# Minibinder edits against a predicted transcriptional regulator from Rikenellaceae

The target was a predicted transcriptional regulator from Rikenellaceae, possibly a single domain of it.

Target sequence: MNTKITELTRGEEEIMQILWRLGDAVVNDIIARTDEPHPKYTTVATFLKILENKGFVSHTAEGKSHRYFPLIGREEYARGVMSSMLSSYFDGSLAQLVSFFSRHENISAREMDEILEIMRNAKK

Starting binder sequence: SPSPSDERFDALFRLLARHALRVLRRIRRRRAAGRPDASPEEDEEAERIAREFGKRVYWLLGLDPDAFERELERADA

Structure prediction before any mutation:
């Protein structure tokens, strides 16, 4: 099964960004951090269930509600998305990425090394 | 406040977004100057890739992807 990071919808990713900032949260804490108009409780709960099924979050019991926390950190998620982008646009090849930036801009060797550091971590 | 690791990570991703902008600006300048380096199809694909790359990096940084587009429209170098 292909579980590439790019599988998250925008709504799912918005919830993950909030959880990464909060560390852990109940549904109402998440709602409070969204832009108006706020989503319904059941909408956020549904996204959290989807995210849990995808392995992005889990929860502990807190009274009658669940306290959710991320299983995948923001850096790990971002590396996965970068890996997907490398696969989608450059056939998973760092050499093709180097060729792309070298062909289309005047990039210095130092700047290229910085990009490659990002992409090597994503390729794992 | 973010940890040192998070700050370095964010700085590297901001750098990647900056380079995506440079690709877009260079293609635009070459087109305006009448100096094509590649076929129109290859330039369009490179633009698409760089735009998608930059907007996705903005999103991962917690920034508005439309801010990437606004930065591109504002930049003329």
């Amino acid at each position: 099964m292909n579980t590439k990071i790019t599988e998250l919808t925008r709504g799912e990713e918005e919830i993950m960004q909030i959880l990464w900032r909060l560390g852990d949260a109940v549904v109402n804490d998440i709602i409070a951090r969204t832009d108006e108009p706020h989503p319904k409780y059941t909408t956020v709960a549904t996204f959290l269930k989807i995210l849990e099924n995808k392995g992005f979050v889990s929860h502990t019991a807190e009274g009658k509600s669940h306290r959710y926390f991320p299983l995948i950190g923001r850096e790990e998620y971002a590396r996965g998305v970068m890996s997907s982008m490398l696969s989608s646009y450059f056939d998973g090849s760092l050499a093709q990425l180097v060729s792309f930036f070298s062909r289309h801009e005047n990039i210095s060797a130092r700047e290229m090394d910085e990009i490659l550091e990002i992409m090597r971590n994503a390729k794992k | 406040s973010p940890s040192p690791s998070d700050e370095r990570f964010d700085a590297l991703f901001r750098l990647l977004a900056r380079h995506a902008l440079r690709v877009l600006r260079r293609i635009r300048r070459r087109r305006a100057a009448g100096r094509p380096d590649a076929s129109p199809e290859e330039d369009e694909e490179a633009e698409r890739i760089a735009r998608e790359f930059g907007k996705r990096v903005y999103w991962l940084l917690g920034l508005d992807p439309d801010a990437f587009e606004r930065e591109l429209e504002r930049a003329d170098a």

All structures and binding effects described here were inferred by computation, not measured.

## The helical face and its flanking loops

Candidate 1 combined F13Y, A38M and A50N. Binder Phe13, on helix 1, lay against target Ala78, Met82 and Ile118; loop residue Ala38 had no steady partner, and Ala50, on helix 2, grazed target Phe100. With these edits, predicted affinity fell, and the starting design remained the incumbent. Tyr13 lost Ile118, Met38 found no partner, and Asn50 settled against Phe100 while binder Ile49 lost it. Trading a nonpolar contact for a polar one may have hurt, but no edit was isolated.

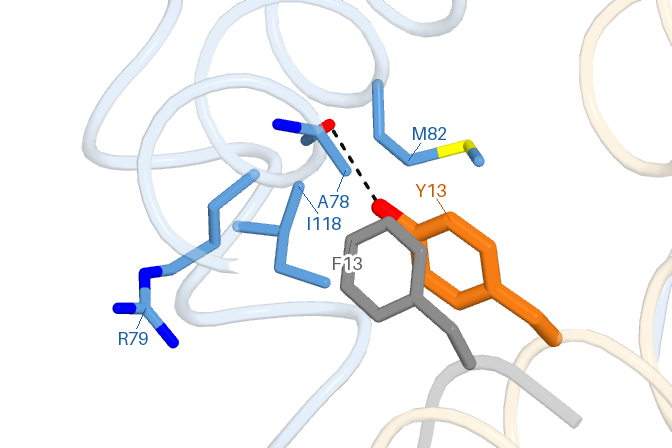
F13Y beside target Ala78, Arg79, Met82 and Ile118, with the old side chain gray, the new one orange and target residues blue. Each close-up shows one of several predicted models, with close polar atoms joined by dashes; the text follows the consensus of the predictions, so the two can differ.

Candidate 2 carried A50M alone, enlarging the alanine at the edge of target Phe100. The edit was predicted to make the binder bind worse. Met50 made no steady target contact, while binder His19 lost target Glu111 and Ile115, and binder Arg22 lost its salt bridge to Glu111. Both larger residues tried at position 50 appeared in weaker predictions, suggesting limited room there.

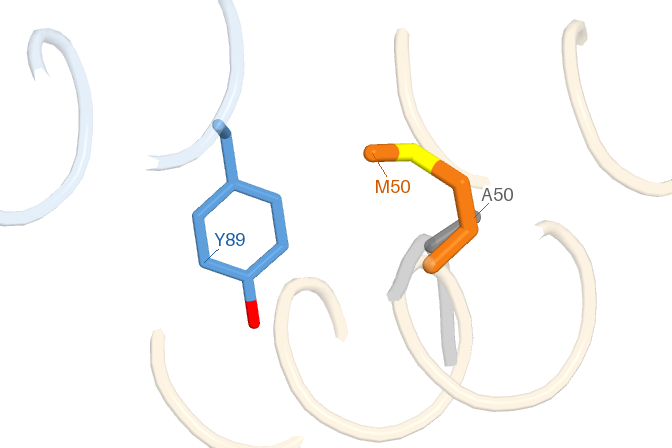
A50M with target Tyr89, the old binder laid onto the new pose.

Candidate 3 introduced G62S in the loop after helix 2, where glycine brushed target Gln17. The computed binding call was a loss. Ser62 skimmed target Arg21, and farther away binder Phe13 and Leu16 lost target Ile118 and Ile115, respectively. Glycine allows backbone shapes that serine disfavors, so an altered turn may have shifted the helices.

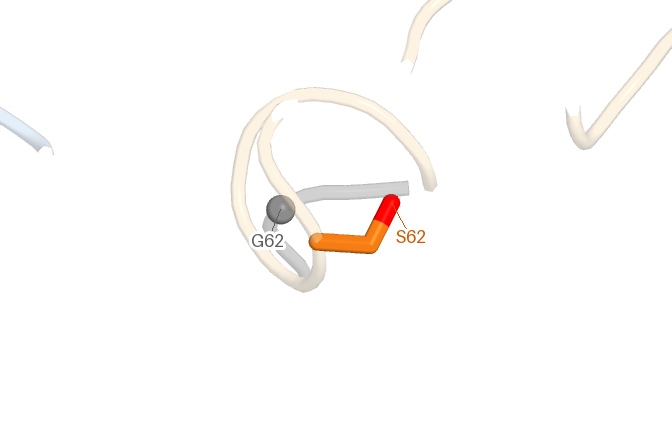
G62S, with no target residue close enough to be drawn.

Candidate 4 joined R8K, A46W and P65Q, one on each helix. Binder Arg8 formed a salt bridge with target Glu117, Ala46 nestled against target Phe100 and His104, and Pro65 just reached target Arg10. In summary, the prediction was a setback. Lys8 lost the bridge, Trp46 kept only Phe100, and Gln65 remained marginal; binder His19 also let go of target Glu105. Tryptophan may have been too bulky for the alanine's place, although its effect could not be separated.

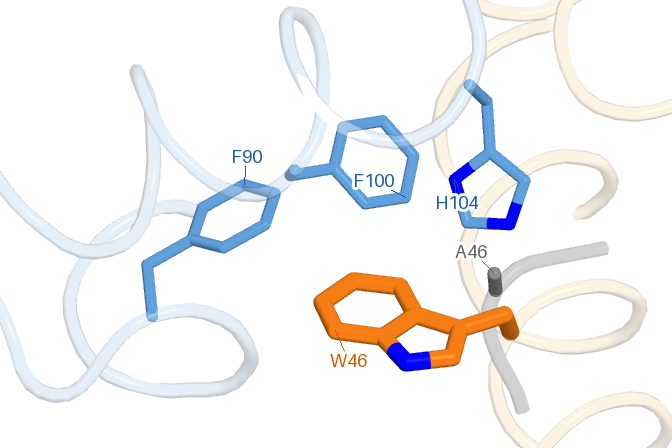
A46W with target Phe90, Phe100 and His104.

## Helix 1 and the rim around target Arg103

Candidate 5 paired S5H with V23Y. Binder Ser5 hydrogen-bonded to target Glu75, and Val23 sat among target Phe100, Phe101, His104 and Glu105. With this pair, modelled affinity dropped. His5 hardly reached Glu75, while Tyr23 gave up Glu105 and hydrogen-bonded to target Arg103. Contacts were rearranged along helix 1, with binder Phe13, Leu15 and Leu16 each losing a partner, possibly because the larger ring displaced the helix.

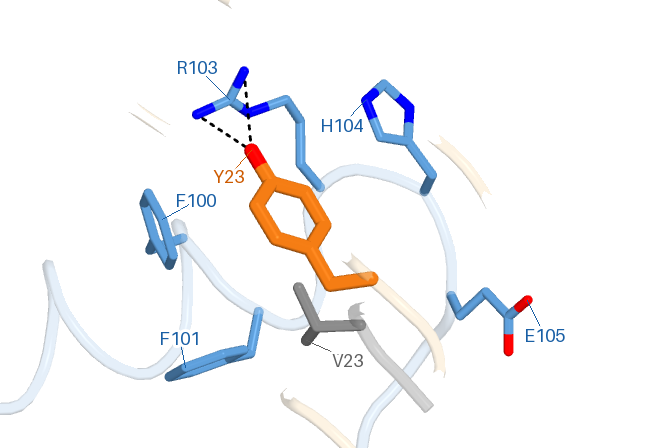
V23Y with target Phe100, Phe101, Arg103, His104 and Glu105.

Candidate 6 carried S5Y and D6E. Binder Ser5 bonded to target Glu75, and Asp6 placed a like charge near that same glutamate. The edited binder was predicted to bind about as well as the incumbent. Tyr5 kept the hydrogen bond and leaned on Glu75, Glu6 had no steady contact, and binder Arg8 lost its bridge to target Glu117. Small gains and losses may have cancelled.

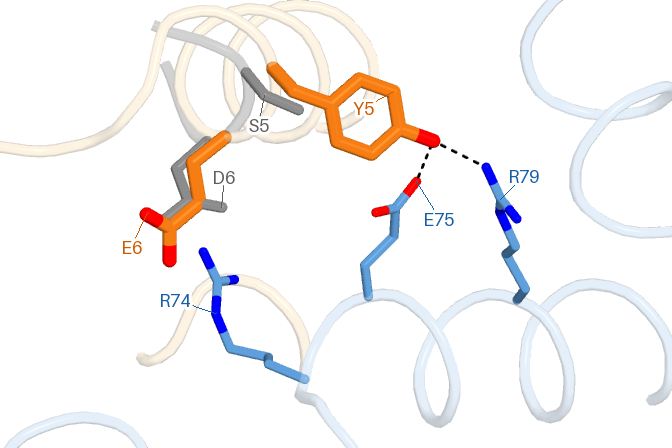
S5Y and D6E with target Arg74, Glu75 and Arg79.

Candidate 7 brought R8V, L12M and E42M. Binder Arg8 and Glu42 formed salt bridges with target Glu117 and Arg103, respectively, and Leu12 touched target Glu114 and Ile118. The predicted binding call was essentially no change. Val8 had no steady partner, Met12 kept only Ile118, and Met42 rested along Arg103. Both bridges disappeared, suggesting that neither was essential.

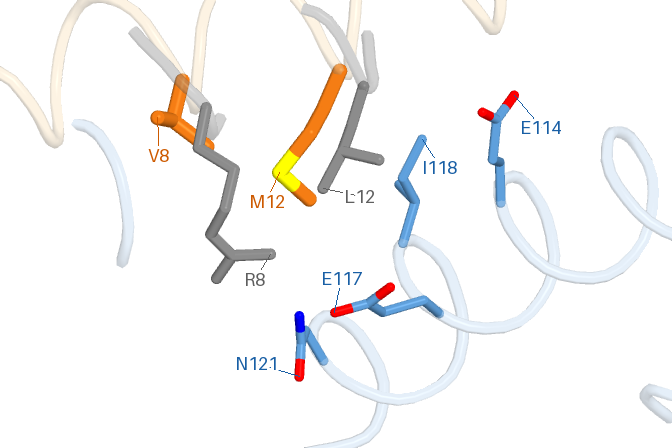
L12M and R8V with target Glu114, Glu117, Ile118 and Asn121.

Candidate 8 combined L12F, V23Y and R48M. Binder Leu12 met target Glu114 and Ile118, Val23 occupied the patch around target Phe100 and Phe101, and Arg48 lay on target Tyr89. The computed result was a setback. Phe12 reached target Met82, Ile115, Ile118 and Met119, Tyr23 again bonded to target Arg103, and Met48 only grazed Tyr89. Binder Phe13, Leu15 and Leu16 lost the same partners as in candidate 5, which cast suspicion on the shared V23Y without isolating it.

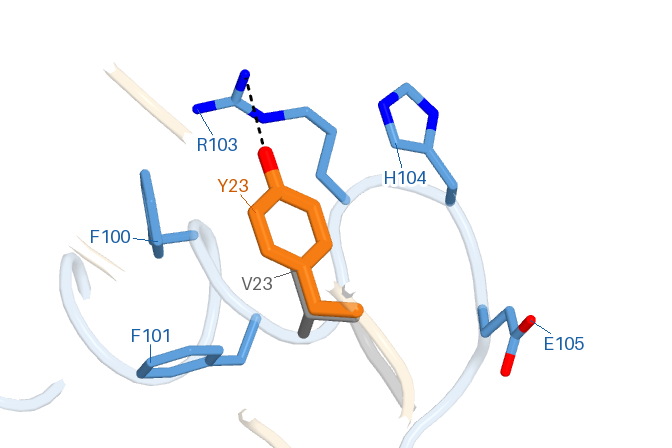
V23Y in candidate 8, with target Phe100, Phe101, Arg103, His104 and Glu105.

Candidate 9 made only E42D, shortening the helix 2 acid that paired with target Arg103. With E42D, predicted affinity stayed about where it was, leaving the starting design as the incumbent. Asp42 had no steady target contact. As in candidate 7, the bridge seemed dispensable, perhaps because water competes well for charges at an interface's edge.

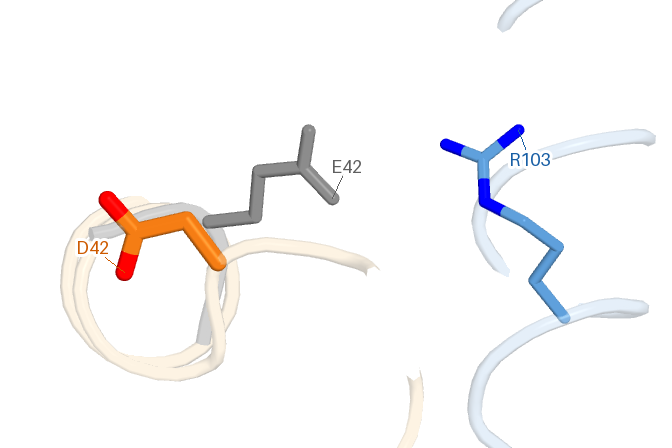
E42D with target Arg103.

## The end of helix 2 and the hydrophobic center

Candidate 10 introduced W59R. Binder Trp59 lay against target Arg10 and Glu13, hydrogen-bonded to Glu13, and made a backbone hydrogen bond to target Gln17. The edit was predicted to make the binder bind better, and this candidate became the incumbent. Arg59 retained those partners, now forming a salt bridge with Glu13 and adding a hydrogen bond to the backbone of target Leu8. Binder Leu60 also gained a backbone bond to Gln17. Arginine's positive charge and multiple donors probably suited this polar patch better than an indole ring.

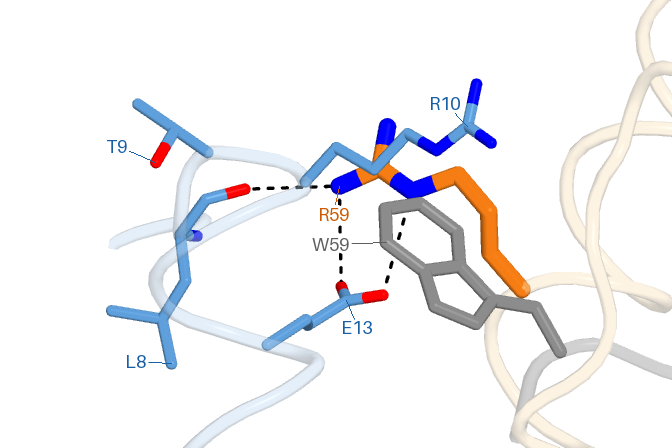
W59R with target Leu8, Thr9, Arg10 and Glu13.

Candidate 11 added F13Y and F53I. In the incumbent, binder Phe13 touched target Ala78 and Met82, while Phe53 reached target Met82, Met85, Phe90, Leu97 and Phe101. The computed binding call was a gain, and both edits were carried forward with W59R. Tyr13 picked up target Ile118, Ile53 kept only Met85 and Phe90, and binder Asp6 gained a salt bridge to target Arg74. The smaller residue at 53 may have let the helices seat better. F13Y had also appeared in the unsuccessful candidate 1, and neither edit could be credited alone.

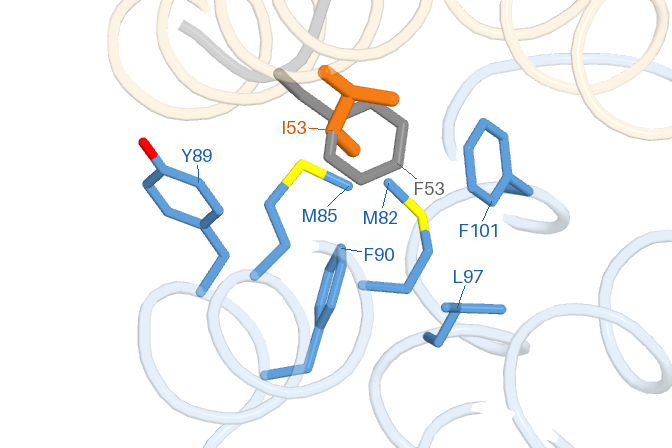
F53I with target Met82, Met85, Tyr89, Phe90, Leu97 and Phe101.

Candidate 12 placed L16E and A20E on helix 1. Binder Leu16 pressed against target Phe101, Ile115 and Ile118, and Ala20 lightly touched Phe101. The prediction amounted to a large setback, and the edits were dropped. The variant could not be placed on the target with confidence, so its contacts were unknown. Burying two carboxylates against nonpolar side chains would cost them their hydration, a likely explanation.

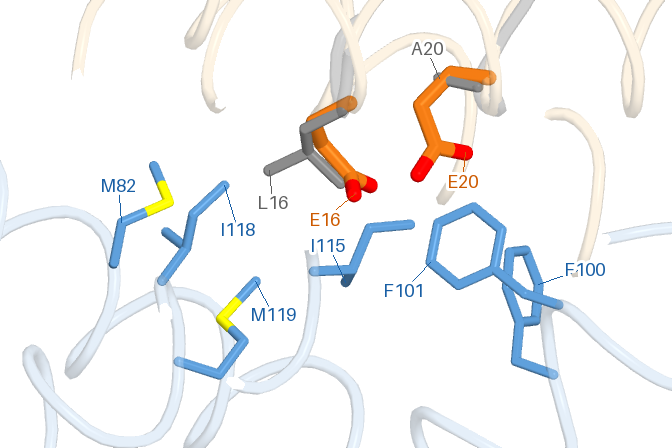
L16E and A20E laid onto the earlier design's pose, with target Met82, Phe100, Phe101, Ile115, Ile118 and Met119.

## The Tyr89 edge of the target and the binder's first loop

Candidate 13 carried E52D, at a helix 2 glutamate that rested on target Tyr89. With E52D, modelled affinity was about unchanged, and the incumbent stood. Asp52 kept the contact and added a hydrogen bond to Tyr89, but binder Arg56 lost a salt bridge to target Glu13 and a hydrogen bond to target Tyr77. The exchange may have been roughly even.

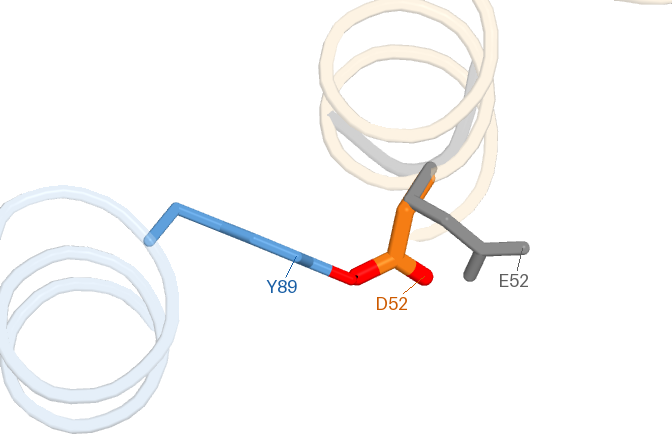
E52D with target Tyr89.

Candidate 14 paired R48V with D66E. Binder Arg48 only brushed target Tyr89 in this incumbent, and Asp66, on helix 3, scarcely reached target Arg10. The edited binder was predicted to bind much as before, and neither edit was kept. Val48 and Glu66 made no steady target contacts, consistent with both positions being peripheral.

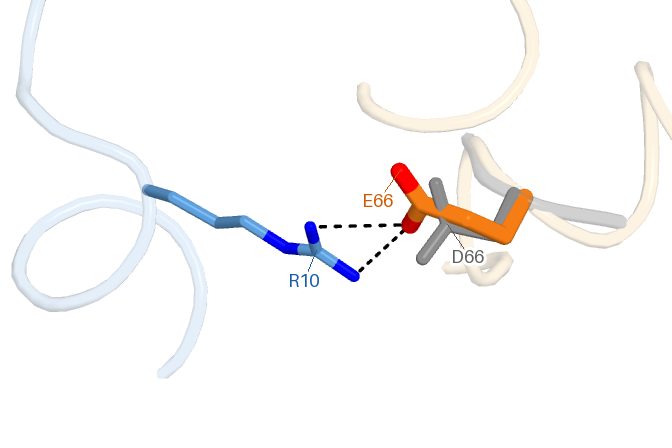
D66E with target Arg10.

Candidate 15 made A38G in the loop between helices 1 and 2, where alanine had no steady target partner. The computed binding call was no real change, so the incumbent stayed. Gly38 grazed target Arg103, and binder Asp37 gained a hydrogen bond to target His104. Added flexibility may have let the loop approach without much net benefit.

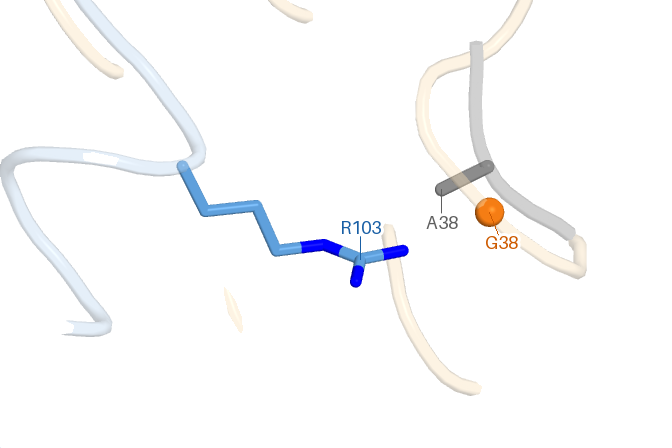
A38G with target Arg103.

Candidate 16 combined A38G, D43L and E52D. Binder Ala38 and the helix 2 residue Asp43 lacked steady target contacts, and Glu52 lay on target Tyr89. In summary, the prediction was an improvement, and all three edits entered the incumbent. Gly38 and Leu43 lightly touched target Arg103 and His104, respectively, and Asp52 hydrogen-bonded to Tyr89. Since A38G and E52D had each been neutral alone, the gain pointed to D43L or to the combination. The contacts did not clearly explain it.

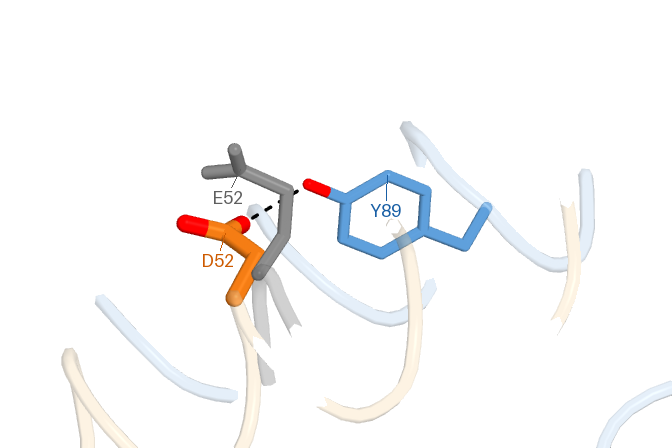
E52D in candidate 16, with target Tyr89.

Candidate 17 introduced D37E. Binder Asp37 held target Arg103 through a salt bridge and a backbone hydrogen bond. With D37E, predicted affinity stayed about level, and the edit was not kept. Glu37 made only glancing contact with Arg103, again suggesting that charge pairing with this arginine contributed little.

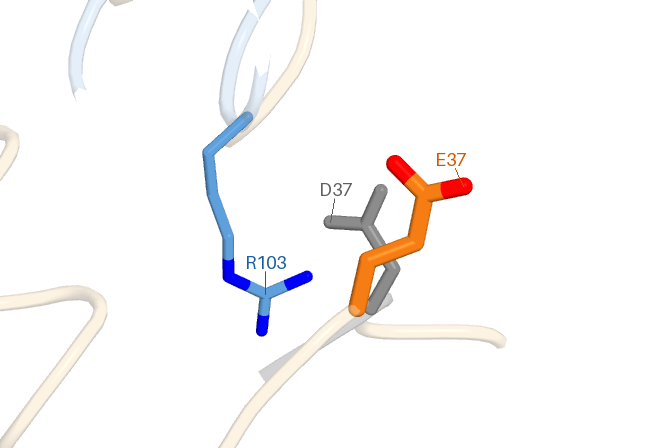
D37E with target Arg103.

## The whole interface

The best design was candidate 16, carrying F13Y, A38G, D43L, E52D, F53I and W59R. It was predicted to bind far better than the starting design, and its interface was modelled with confidence.

Final binder sequence: SPSPSDERFDALYRLLARHALRVLRRIRRRRAAGRPDGSPEELEEAERIARDIGKRVYRLLGLDPDAFERELERADA

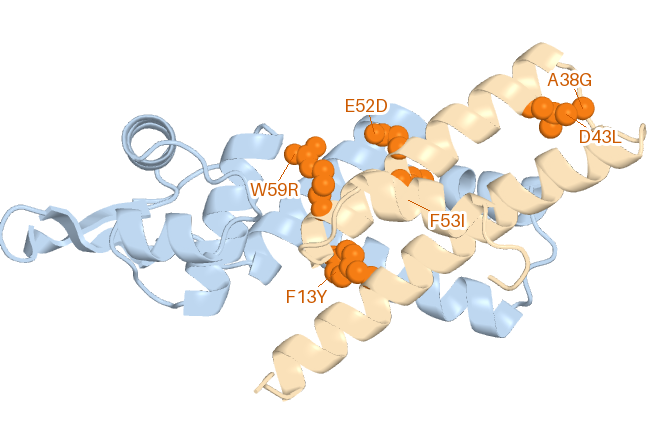
The whole final complex, with the target pale blue, the binder pale orange and side chains that differ from the start as orange spheres.

The predictions favored a largely nonpolar face across two binder helices. On helix 1, Phe9, Leu12, an aromatic residue at 13 and Leu16 covered target Ala78, Met82, Phe101, Ile115 and Ile118. Binder His19 and Arg22 supplied polar partners for target Glu105 and Glu111, and compact Val23 fitted beside target Phe100 and Phe101. On helix 2, small Ala46 and aliphatic Ile49, Ile53 and Leu60 extended the face across target Phe100, Tyr89, Phe90, Met85 and Val81.

At the polar end, the predictions favored arginine at binder position 59, facing target Glu13 and the Leu8 backbone; this was the only gain traced to a single edit. Binder Tyr13 and Ile53 were favored as a pair, and Gly38, Leu43 and Asp52 as a group. Salt bridges from binder positions 8, 37 and 42 appeared optional.

Above all, the predictions disfavored placing acids together at binder positions 16 and 20. They also went against methionine at 50 and serine at 62 and, on less direct evidence from combined edits, against large aromatic side chains at 23 and 46.